# Reading a nanobody's interface with the flagellar protein FlbT

Target, bacterial FlbT: MALKIVLKPYERMIIGGAVVKNGSGKTEFFIENKPTLLREKDILSEKDADTLARKIYFTIQLMYIDPENLVNHHNTYWKLVQMIIEAAPSSLAIIDQISEALLGSRYYLALKVTRKLIEYEQEIIDRV

Starting nanobody: EVQLLESGGGLVQPGGSLRLSCAASGFTFSDYFMSWVRQAPGKGPEWVSGILRRVGVAYYADSVKGRFTISRDNSKNTLYLQMNSLRAEDTAVYYCARGGVVGGQPLRDYRGQGTLVTVSS

Here is the predicted structure of the unmutated complex.
């Protein structure tokens, strides 16, 4: 079952640890297996990971695209989780969903749930 | 040198209880997520439970939820697993492991020699 990919001019994606940047024209290709990939809209740069929830997202992104250092990324994840639970105990339910996804190797699901954590974090910040 | 030493295994009847311990040295124990991993005869390793560094938030494999309780004492550099309502399928060598394990693959981030738990009538 092939996955069809269409890249806009200069659009980036990550395929299994390779950062790909399209050229000046639209590009179309097929991935014929189950890919480990992130589209540009799902990529968080390190400089934009400026809150605890965003740092968690970035760390999970690294688990997805940098498996050679997976143990280190997991250690970083658990340190960040400790910090966010201490700062905002109400986030525990969302964090448990993220953790369960990671323990089951469901990285895309983990990233999707972490976007909910980022939104929740912003709601808390806006109320203060 | 990182060292992990498991103890407390033994022979127990179905429905019985055991408490495993893991003595840690050679690293800052309180900085790490810690896990129990088991390996039944003829099977691959299975992650059992893990516990967060300080807050006591714990995670469990579905097969042991409600029966096993992980805990830690950071002042003694010791990890524990309280195993209740033991079943024959819990028979395995149990290992203490440092760090996170992903996808049910409790590989390669330092483990001890293990302690054998046998559940048999």
């Amino acid at each position: 079952m092939a996955l069809k990919i269409v890249l806009k001019p200069y659009e980036r994606m990550i395929i299994g640890g390779a950062v790909v940047k399209n050229g000046s024209g639209k590009t179309e290709f097929f991935i014929e297996n189950k890919p480990t990939l992130l589209r540009e809209k799902d990529i968080l740069s390190e400089k934009d990971a400026d809150t605890l929830a965003r740092k968690i997202y970035f760390t999970i992104q690294l688990m997805y695209i940098d498996p050679e250092n997976l143990v280190n990324h997991h250690n970083t994840y658990w340190k960040l989780v400790q910090m966010i639970i201490e700062a905002a105990p109400s986030s525990l339910a969302i964090i448990d969903q993220i953790s369960e996804a990671l323990l089951g190797s469901r990285y895309y699901l983990a990233l999707k749930v972490t976007r909910k954590l980022i939104e929740y974090e912003q709601e808390i910040i806006d109320r203060v | 040198e990182v060292q992990l030493l498991e103890s407390g295994g033994g022979l127990v009847q179905p429905g019985g209880s055991l408490r495993l311990s893991c003595a840690a040295s050679g690293f800052t124990f309180s900085d790490y997520f810690m896990s129990w991993v088991r390996q039944a005869p003829g099977k691959g390793p299975e992650w059992v439970s893990g516990i967060l560094r300080r807050v006591g938030v714990a995670y469990y494999a579905d097969s042991v939820k409600g029966r096993f309780t992980i805990s830690r004492d950071n002042s003694k550099n010791t990890l524990y697993l309280q195993m209740n309502s033991l079943r024959a399928e819990d028979t395995a060598v149990y290992y203490c492991a440092r760090g996170g394990v992903v996808g049910g693959q409790p590989l390669r981030d330092y483990r001890g020699q293990g302690t054998l738990v046998t559940v048999s009538s």

The site is mostly helical. The nanobody's CDR1 and CDR2 loops gather around target W78, framework residue W47 meets target L103, and CDR3 reaches target L70, H74 and S105. Numbering runs sequentially along each chain, without an antibody scheme.

All structures and binding outcomes here are computed, and none has been measured. Each variant is compared with the template, the best design so far. Residues belong to the nanobody unless marked as the target's.

## 1. V102L+G104M

Problem: Might the V102L+G104M variant be expected to bind FlbT more poorly?

Solution: Yes, much poorer binding is expected. In CDR3, V102 rests on target L70 and H74, while G104 has no stable partner. The variant finds no reliable binding mode. Crowding or lost glycine flexibility could be responsible.

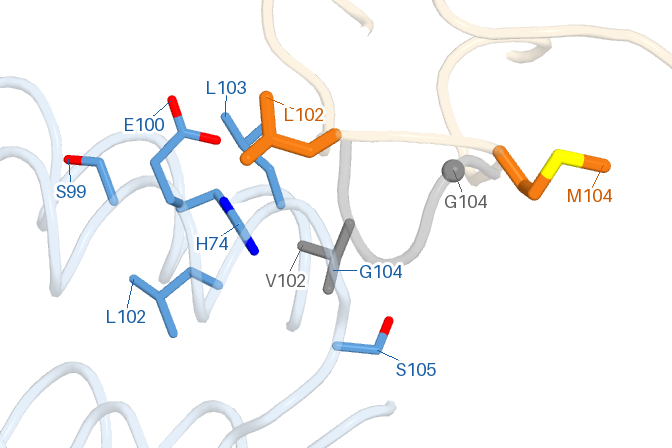
V102L+G104M overlaid on the template's pose near target H74 and S105, with old side chains gray, new ones orange and target residues blue. Each close-up shows one of several predicted models, with close polar atoms joined by dashes; a bond that most other predictions lack is treated as absent in the text.

## 2. R54L

Problem: Suppose R54L were introduced. What would happen to binding?

Solution: Probably little change. R54 in CDR2 has no lasting contact, whereas leucine meets target I85. This hydrophobic pairing brings no evident advantage, so the template stays.

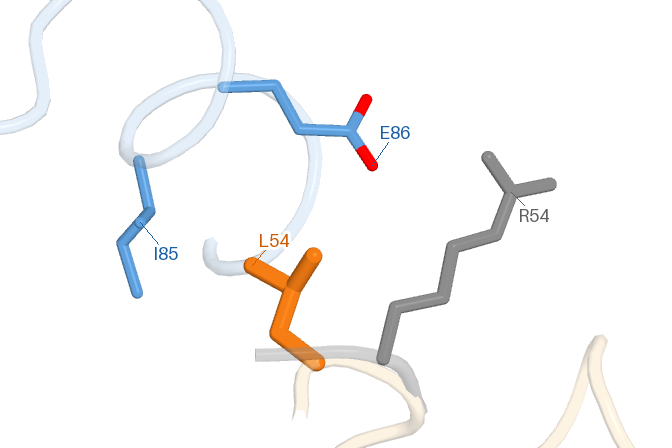
R54L near target I85 and E86, with the template overlaid on the variant's pose.

## 3. L52E+G103Q

Problem: How would L52E+G103Q change the interaction?

Solution: It is predicted to weaken it greatly. L52 in CDR2 lies against target W78, V81 and Q82, and the G103 backbone in CDR3 hydrogen-bonds to target S105. No convincing complex remains, perhaps because a charge enters a largely nonpolar patch or glutamine constrains the loop.

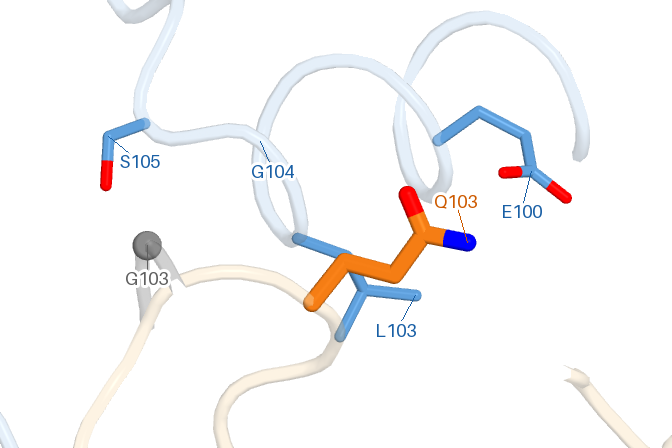
G103Q overlaid on the template's pose near target L103 and S105.

## 4. Y32R+V55L+V57Y

Problem: If Y32R+V55L+V57Y were the only difference from the template, would binding remain the same?

Solution: No, it would likely fall sharply. Of these CDR1 and CDR2 residues, only V57 has a steady partner, target L92. Tyrosine may be too bulky there, but the variant's placement is too uncertain to tell.

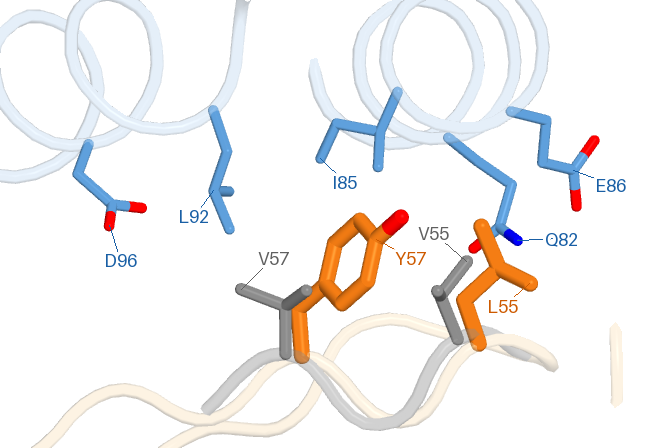
V55L+V57Y overlaid on the template's pose near target I85 and L92.

## 5. V55I+Y59L+G99Y

Problem: If V55I+Y59L+G99Y were made, would binding suffer?

Solution: Yes, predicted binding suffers badly, and no dependable pose emerges. Y59 in CDR2 contacts target W78 and L103 and hydrogen-bonds to target D96 and S99, bonds a leucine side chain cannot make. V55 has no firm partner and G99 only grazes target N75, though enlarging either could also hurt.

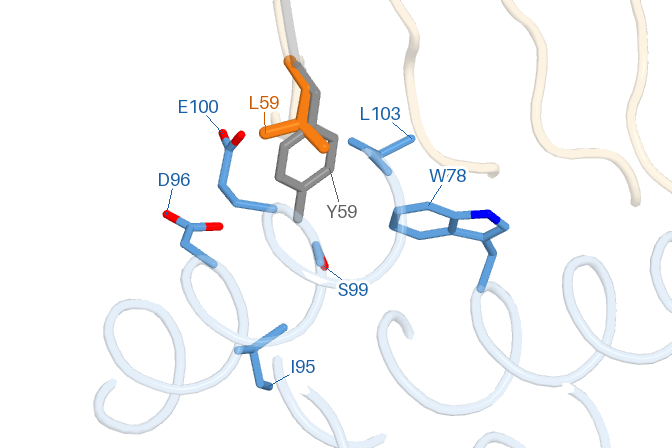
Y59L overlaid on the template's pose near target D96, S99 and L103.

## 6. L52Q+R53T

Problem: How does L52Q+R53T compare with the template?

Solution: It probably outperforms it, and becomes the new template. In CDR2, Q52 keeps target W78 and Q82 but loses target V81, while T53, like arginine, only brushes target Q82. V57 leaves target L92, but V102 gains target S105 and L107 gains target L70. The benefit may therefore be indirect, and neither replacement can take sole credit.

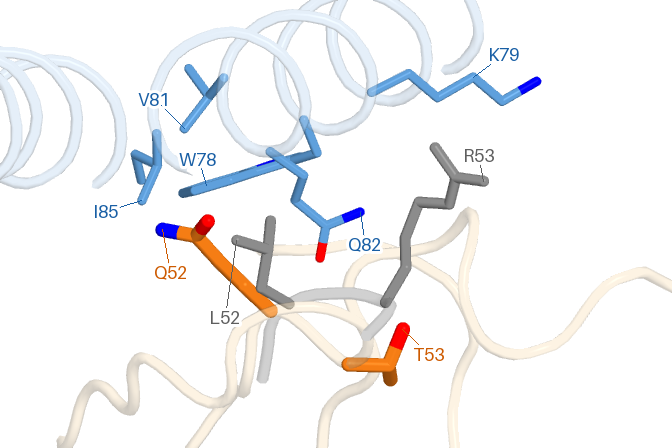
L52Q+R53T beside target W78, V81 and Q82.

## 7. S30N+V101W+D109I

Problem: Might S30N+V101W+D109I be expected to bind more poorly?

Solution: Yes, far poorer binding is expected. In CDR3, I109 loses aspartate's contact with target V71 and its hydrogen bond to target N75. W101 only skims target L103, where valine sits snugly. Position 30 stays marginal, so the CDR3 replacements seem the likelier cause.

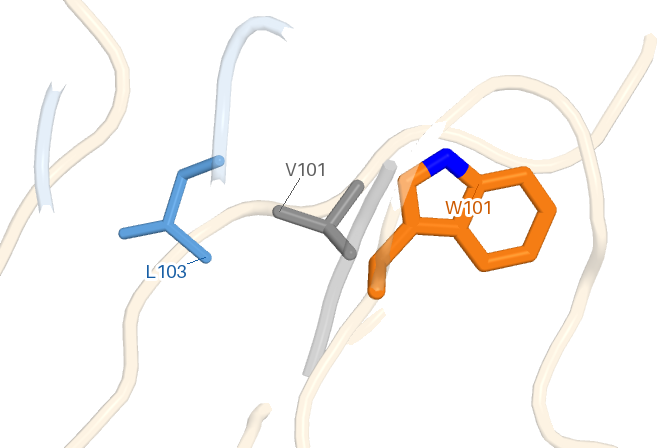
V101W beside target L103.

## 8. R108Y

Problem: Suppose R108Y were introduced. What would happen to binding?

Solution: It would likely improve, and Y108 is carried forward. Either side chain at this CDR3 position only grazes target V71. Elsewhere, D31 gains target K79 and Y59 loses its packing against target S99. These contacts do not clearly explain the gain.

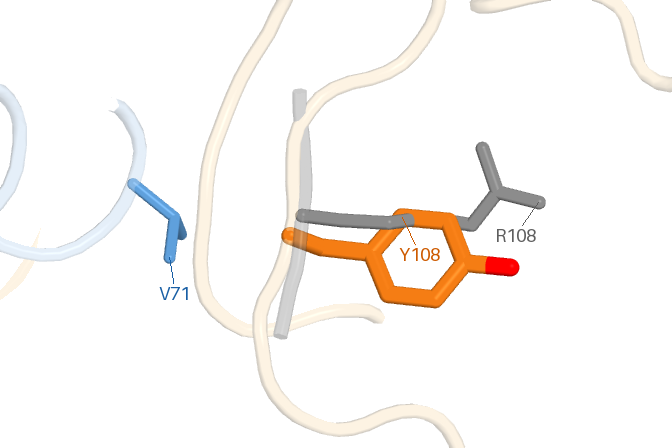
R108Y beside target V71.

## 9. Y59N

Problem: How would Y59N change the interaction?

Solution: It should weaken it severely. Y59 hydrogen-bonds to target D96 and leans on target E100 and L103, and this replacement alone leaves no credible pose. Asparagine can also form hydrogen bonds, so tyrosine's reach and aromatic surface probably matter.

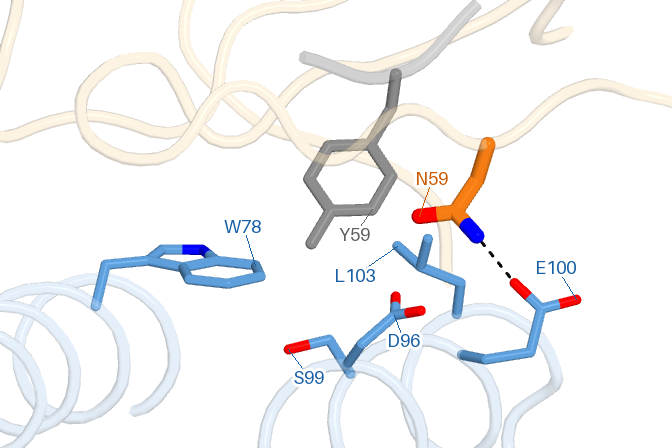
Y59N beside target D96, E100 and L103.

## 10. V101I+L107F

Problem: If only V101I+L107F set a variant apart from the template, would binding remain the same?

Solution: No, a large decrease is predicted. I101 engages target L103 more fully than valine does. F107 keeps leucine's contacts with target L70 and V71 but loses target H74. The rigid ring may fit poorly, though such modest CDR3 changes hardly explain the size of the drop.

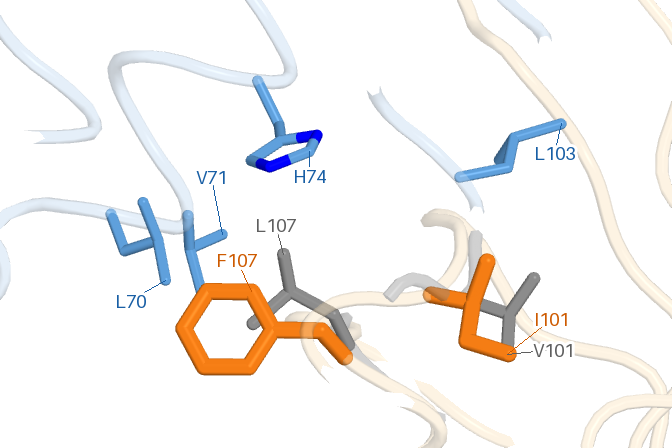
V101I+L107F beside target L70, V71, H74 and L103.

## 11. V57T+G100I+V101M

Problem: If V57T+G100I+V101M were made, would binding suffer?

Solution: Yes, it is expected to suffer greatly. Position 57 stays peripheral. I100 adds contacts with target H74 and L103, but M101 has no stable partner, V102 leaves target H74, and G103 loses its backbone bond to target L103. Bulk at 100 may displace its CDR3 neighbours.

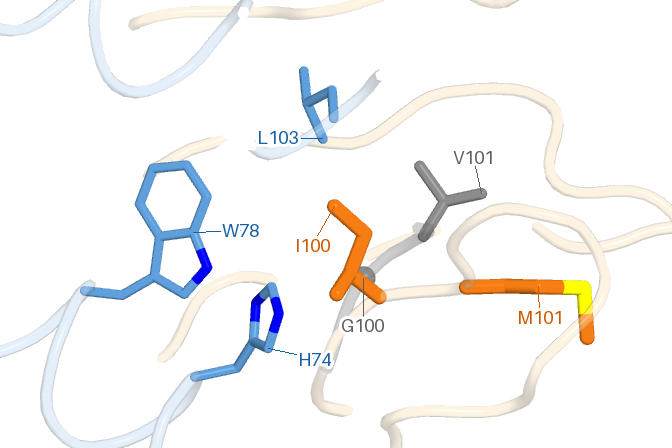
G100I+V101M beside target H74, W78 and L103.

## 12. D109T

Problem: How does D109T fare against the template?

Solution: It probably underperforms by a wide margin. D109 touches target V71 and hydrogen-bonds to target N75, and the variant cannot be placed reliably. Both threonine and the earlier isoleucine lack a carboxylate, suggesting that this group anchors CDR3.

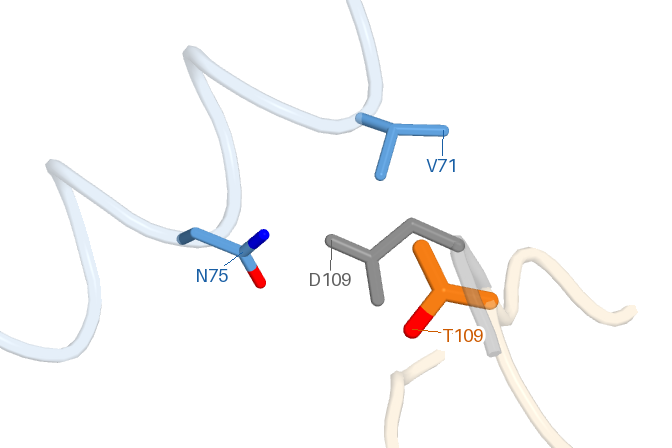
D109T beside target V71 and N75.

## 13. Y32S+Q52L+V101P

Problem: Might Y32S+Q52L+V101P be expected to bind more poorly?

Solution: No; it should bind better, and all three replacements enter the template. S32 gives up tyrosine's contacts with target N75 and K79, but L52 regains target V81. P101 settles against target L103, which valine only skims, and F33 and W47 join it. Better hydrophobic packing and a proline-stiffened CDR3 may help, though the contributions cannot be separated.

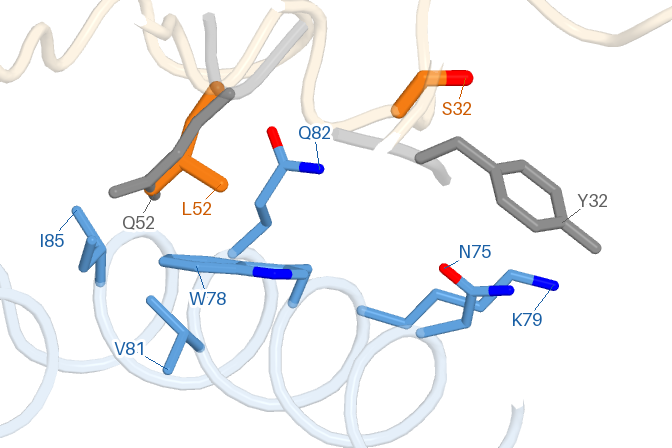
Y32S+Q52L beside target N75, W78, K79 and V81.

## 14. V102T

Problem: If V102T were the only difference from the template, would binding remain the same?

Solution: No, it would probably decrease. Valine covers target L70, V71 and H74, whereas the similarly sized threonine hydrogen-bonds to target S105 and Y107. G104 and G103 lose their backbone bonds to those same residues, so the loop apparently sacrifices nonpolar contact just to exchange hydrogen bonds.

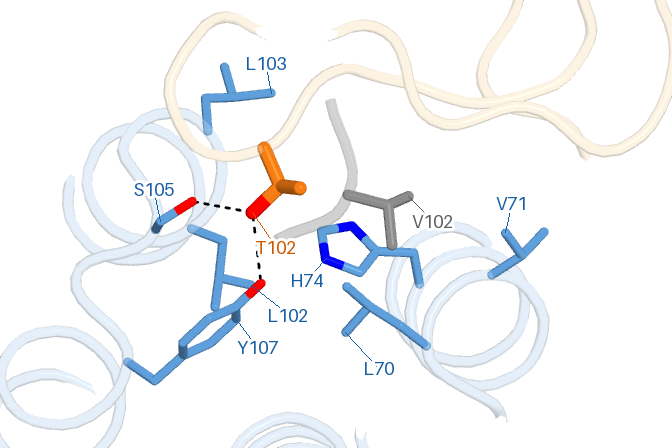
V102T beside target L70, H74, S105 and Y107.

## 15. D31Q+L52T+Y108Q

Problem: If D31Q+L52T+Y108Q were made, would binding suffer?

Solution: Yes, modelled binding drops steeply, with no trustworthy pose. D31 and Y108 make little or no contact, while L52 spans target W78, V81 and Q82. Threonine may be too short for a space that accepts leucine or glutamine, but losing the previously helpful Y108 could also count.

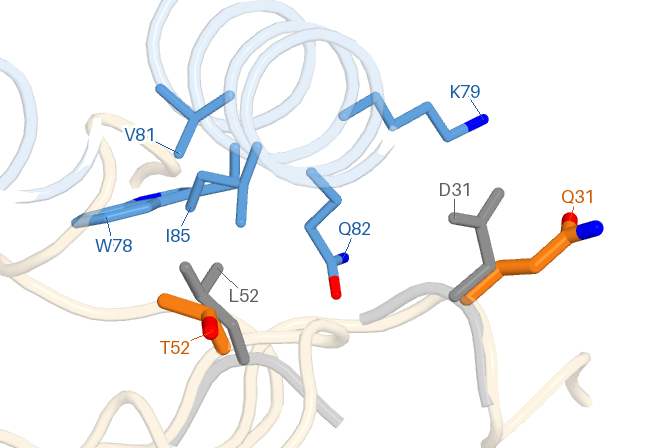
D31Q+L52T overlaid on the template's pose near target W78, K79 and Q82.

## 16. F33M+R54H+Y108M

Problem: How does F33M+R54H+Y108M compare with the template?

Solution: It probably falls far short. R54 now forms a salt bridge with target E86 and a backbone bond to target Q82, and histidine keeps neither. M33 in CDR1 retains target W78 but loses target L103, while position 108 stays out of contact. Either loss may contribute, despite a new salt bridge from K65 to target E100.

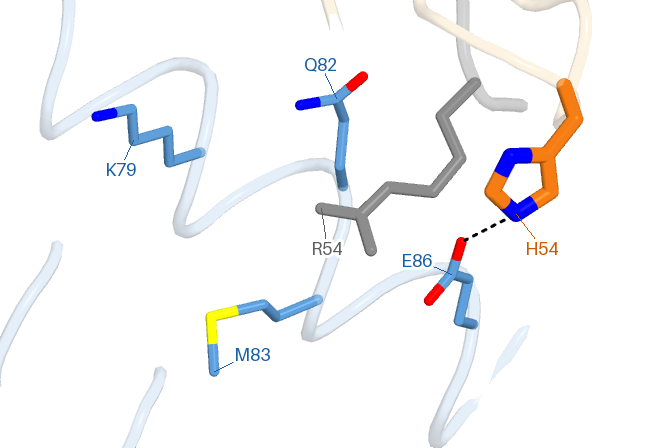
R54H beside target Q82 and E86.

## 17. R54G+P101R+V102T

Problem: If R54G+P101R+V102T were made, would binding suffer?

Solution: Yes, weaker binding is predicted, and the pose shifts. G54 keeps the backbone bond to target Q82 but loses the salt bridge. R101 still meets target L103, and T102 trades target V71 and H74 for a hydrogen bond to target Y107. V102T is unfavorable alone, so the other replacements' effects remain unclear.

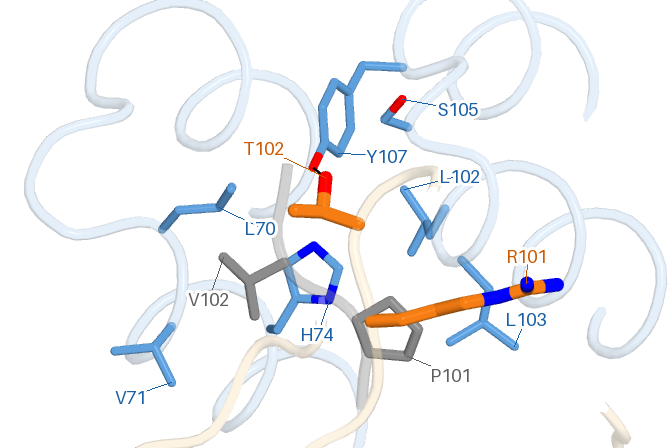
P101R+V102T beside target L70, L103 and Y107.

## The overall best design

Variant 13 ranks highest: EVQLLESGGGLVQPGGSLRLSCAASGFTFSDSFMSWVRQAPGKGPEWVSGILTRVGVAYYADSVKGRFTISRDNSKNTLYLQMNSLRAEDTAVYYCARGGPVGGQPLYDYRGQGTLVTVSS

It carries Y32S+R53T+V101P+R108Y relative to the start and is predicted to bind far better, with a confidently modelled interface.

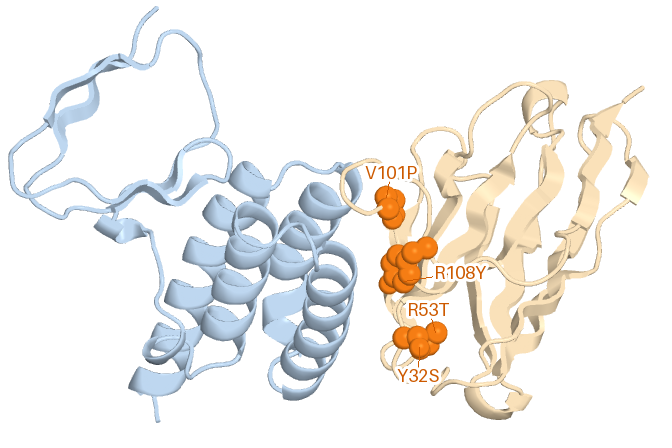
The final complex, with FlbT pale blue, the nanobody pale orange and side chains that differ from the start as orange spheres.

## What FlbT wants from a binder

The predictions favor nonpolar cover for target W78, V81 and L103, supplied by F33, W47, L52 and P101, although glutamine is tolerated at 52. They also favor a compact hydrophobic valine at 102, against target L70, V71 and H74.

The best-supported polar anchors are tyrosine at 59, reaching target D96 and S99, and aspartate at 109, which bonds to target N75 in earlier templates. R54 pairs with target E86, though that bridge's value is never isolated, and the G103 and G104 backbones bond to target Y107 and S105. Tyrosine is preferred to arginine at 108 for no visible reason.

The predictions discourage shortening Y59, replacing D109 or making 102 polar. Combinations that put bulk on the CDR3 glycines also fare poorly, even when they add contacts.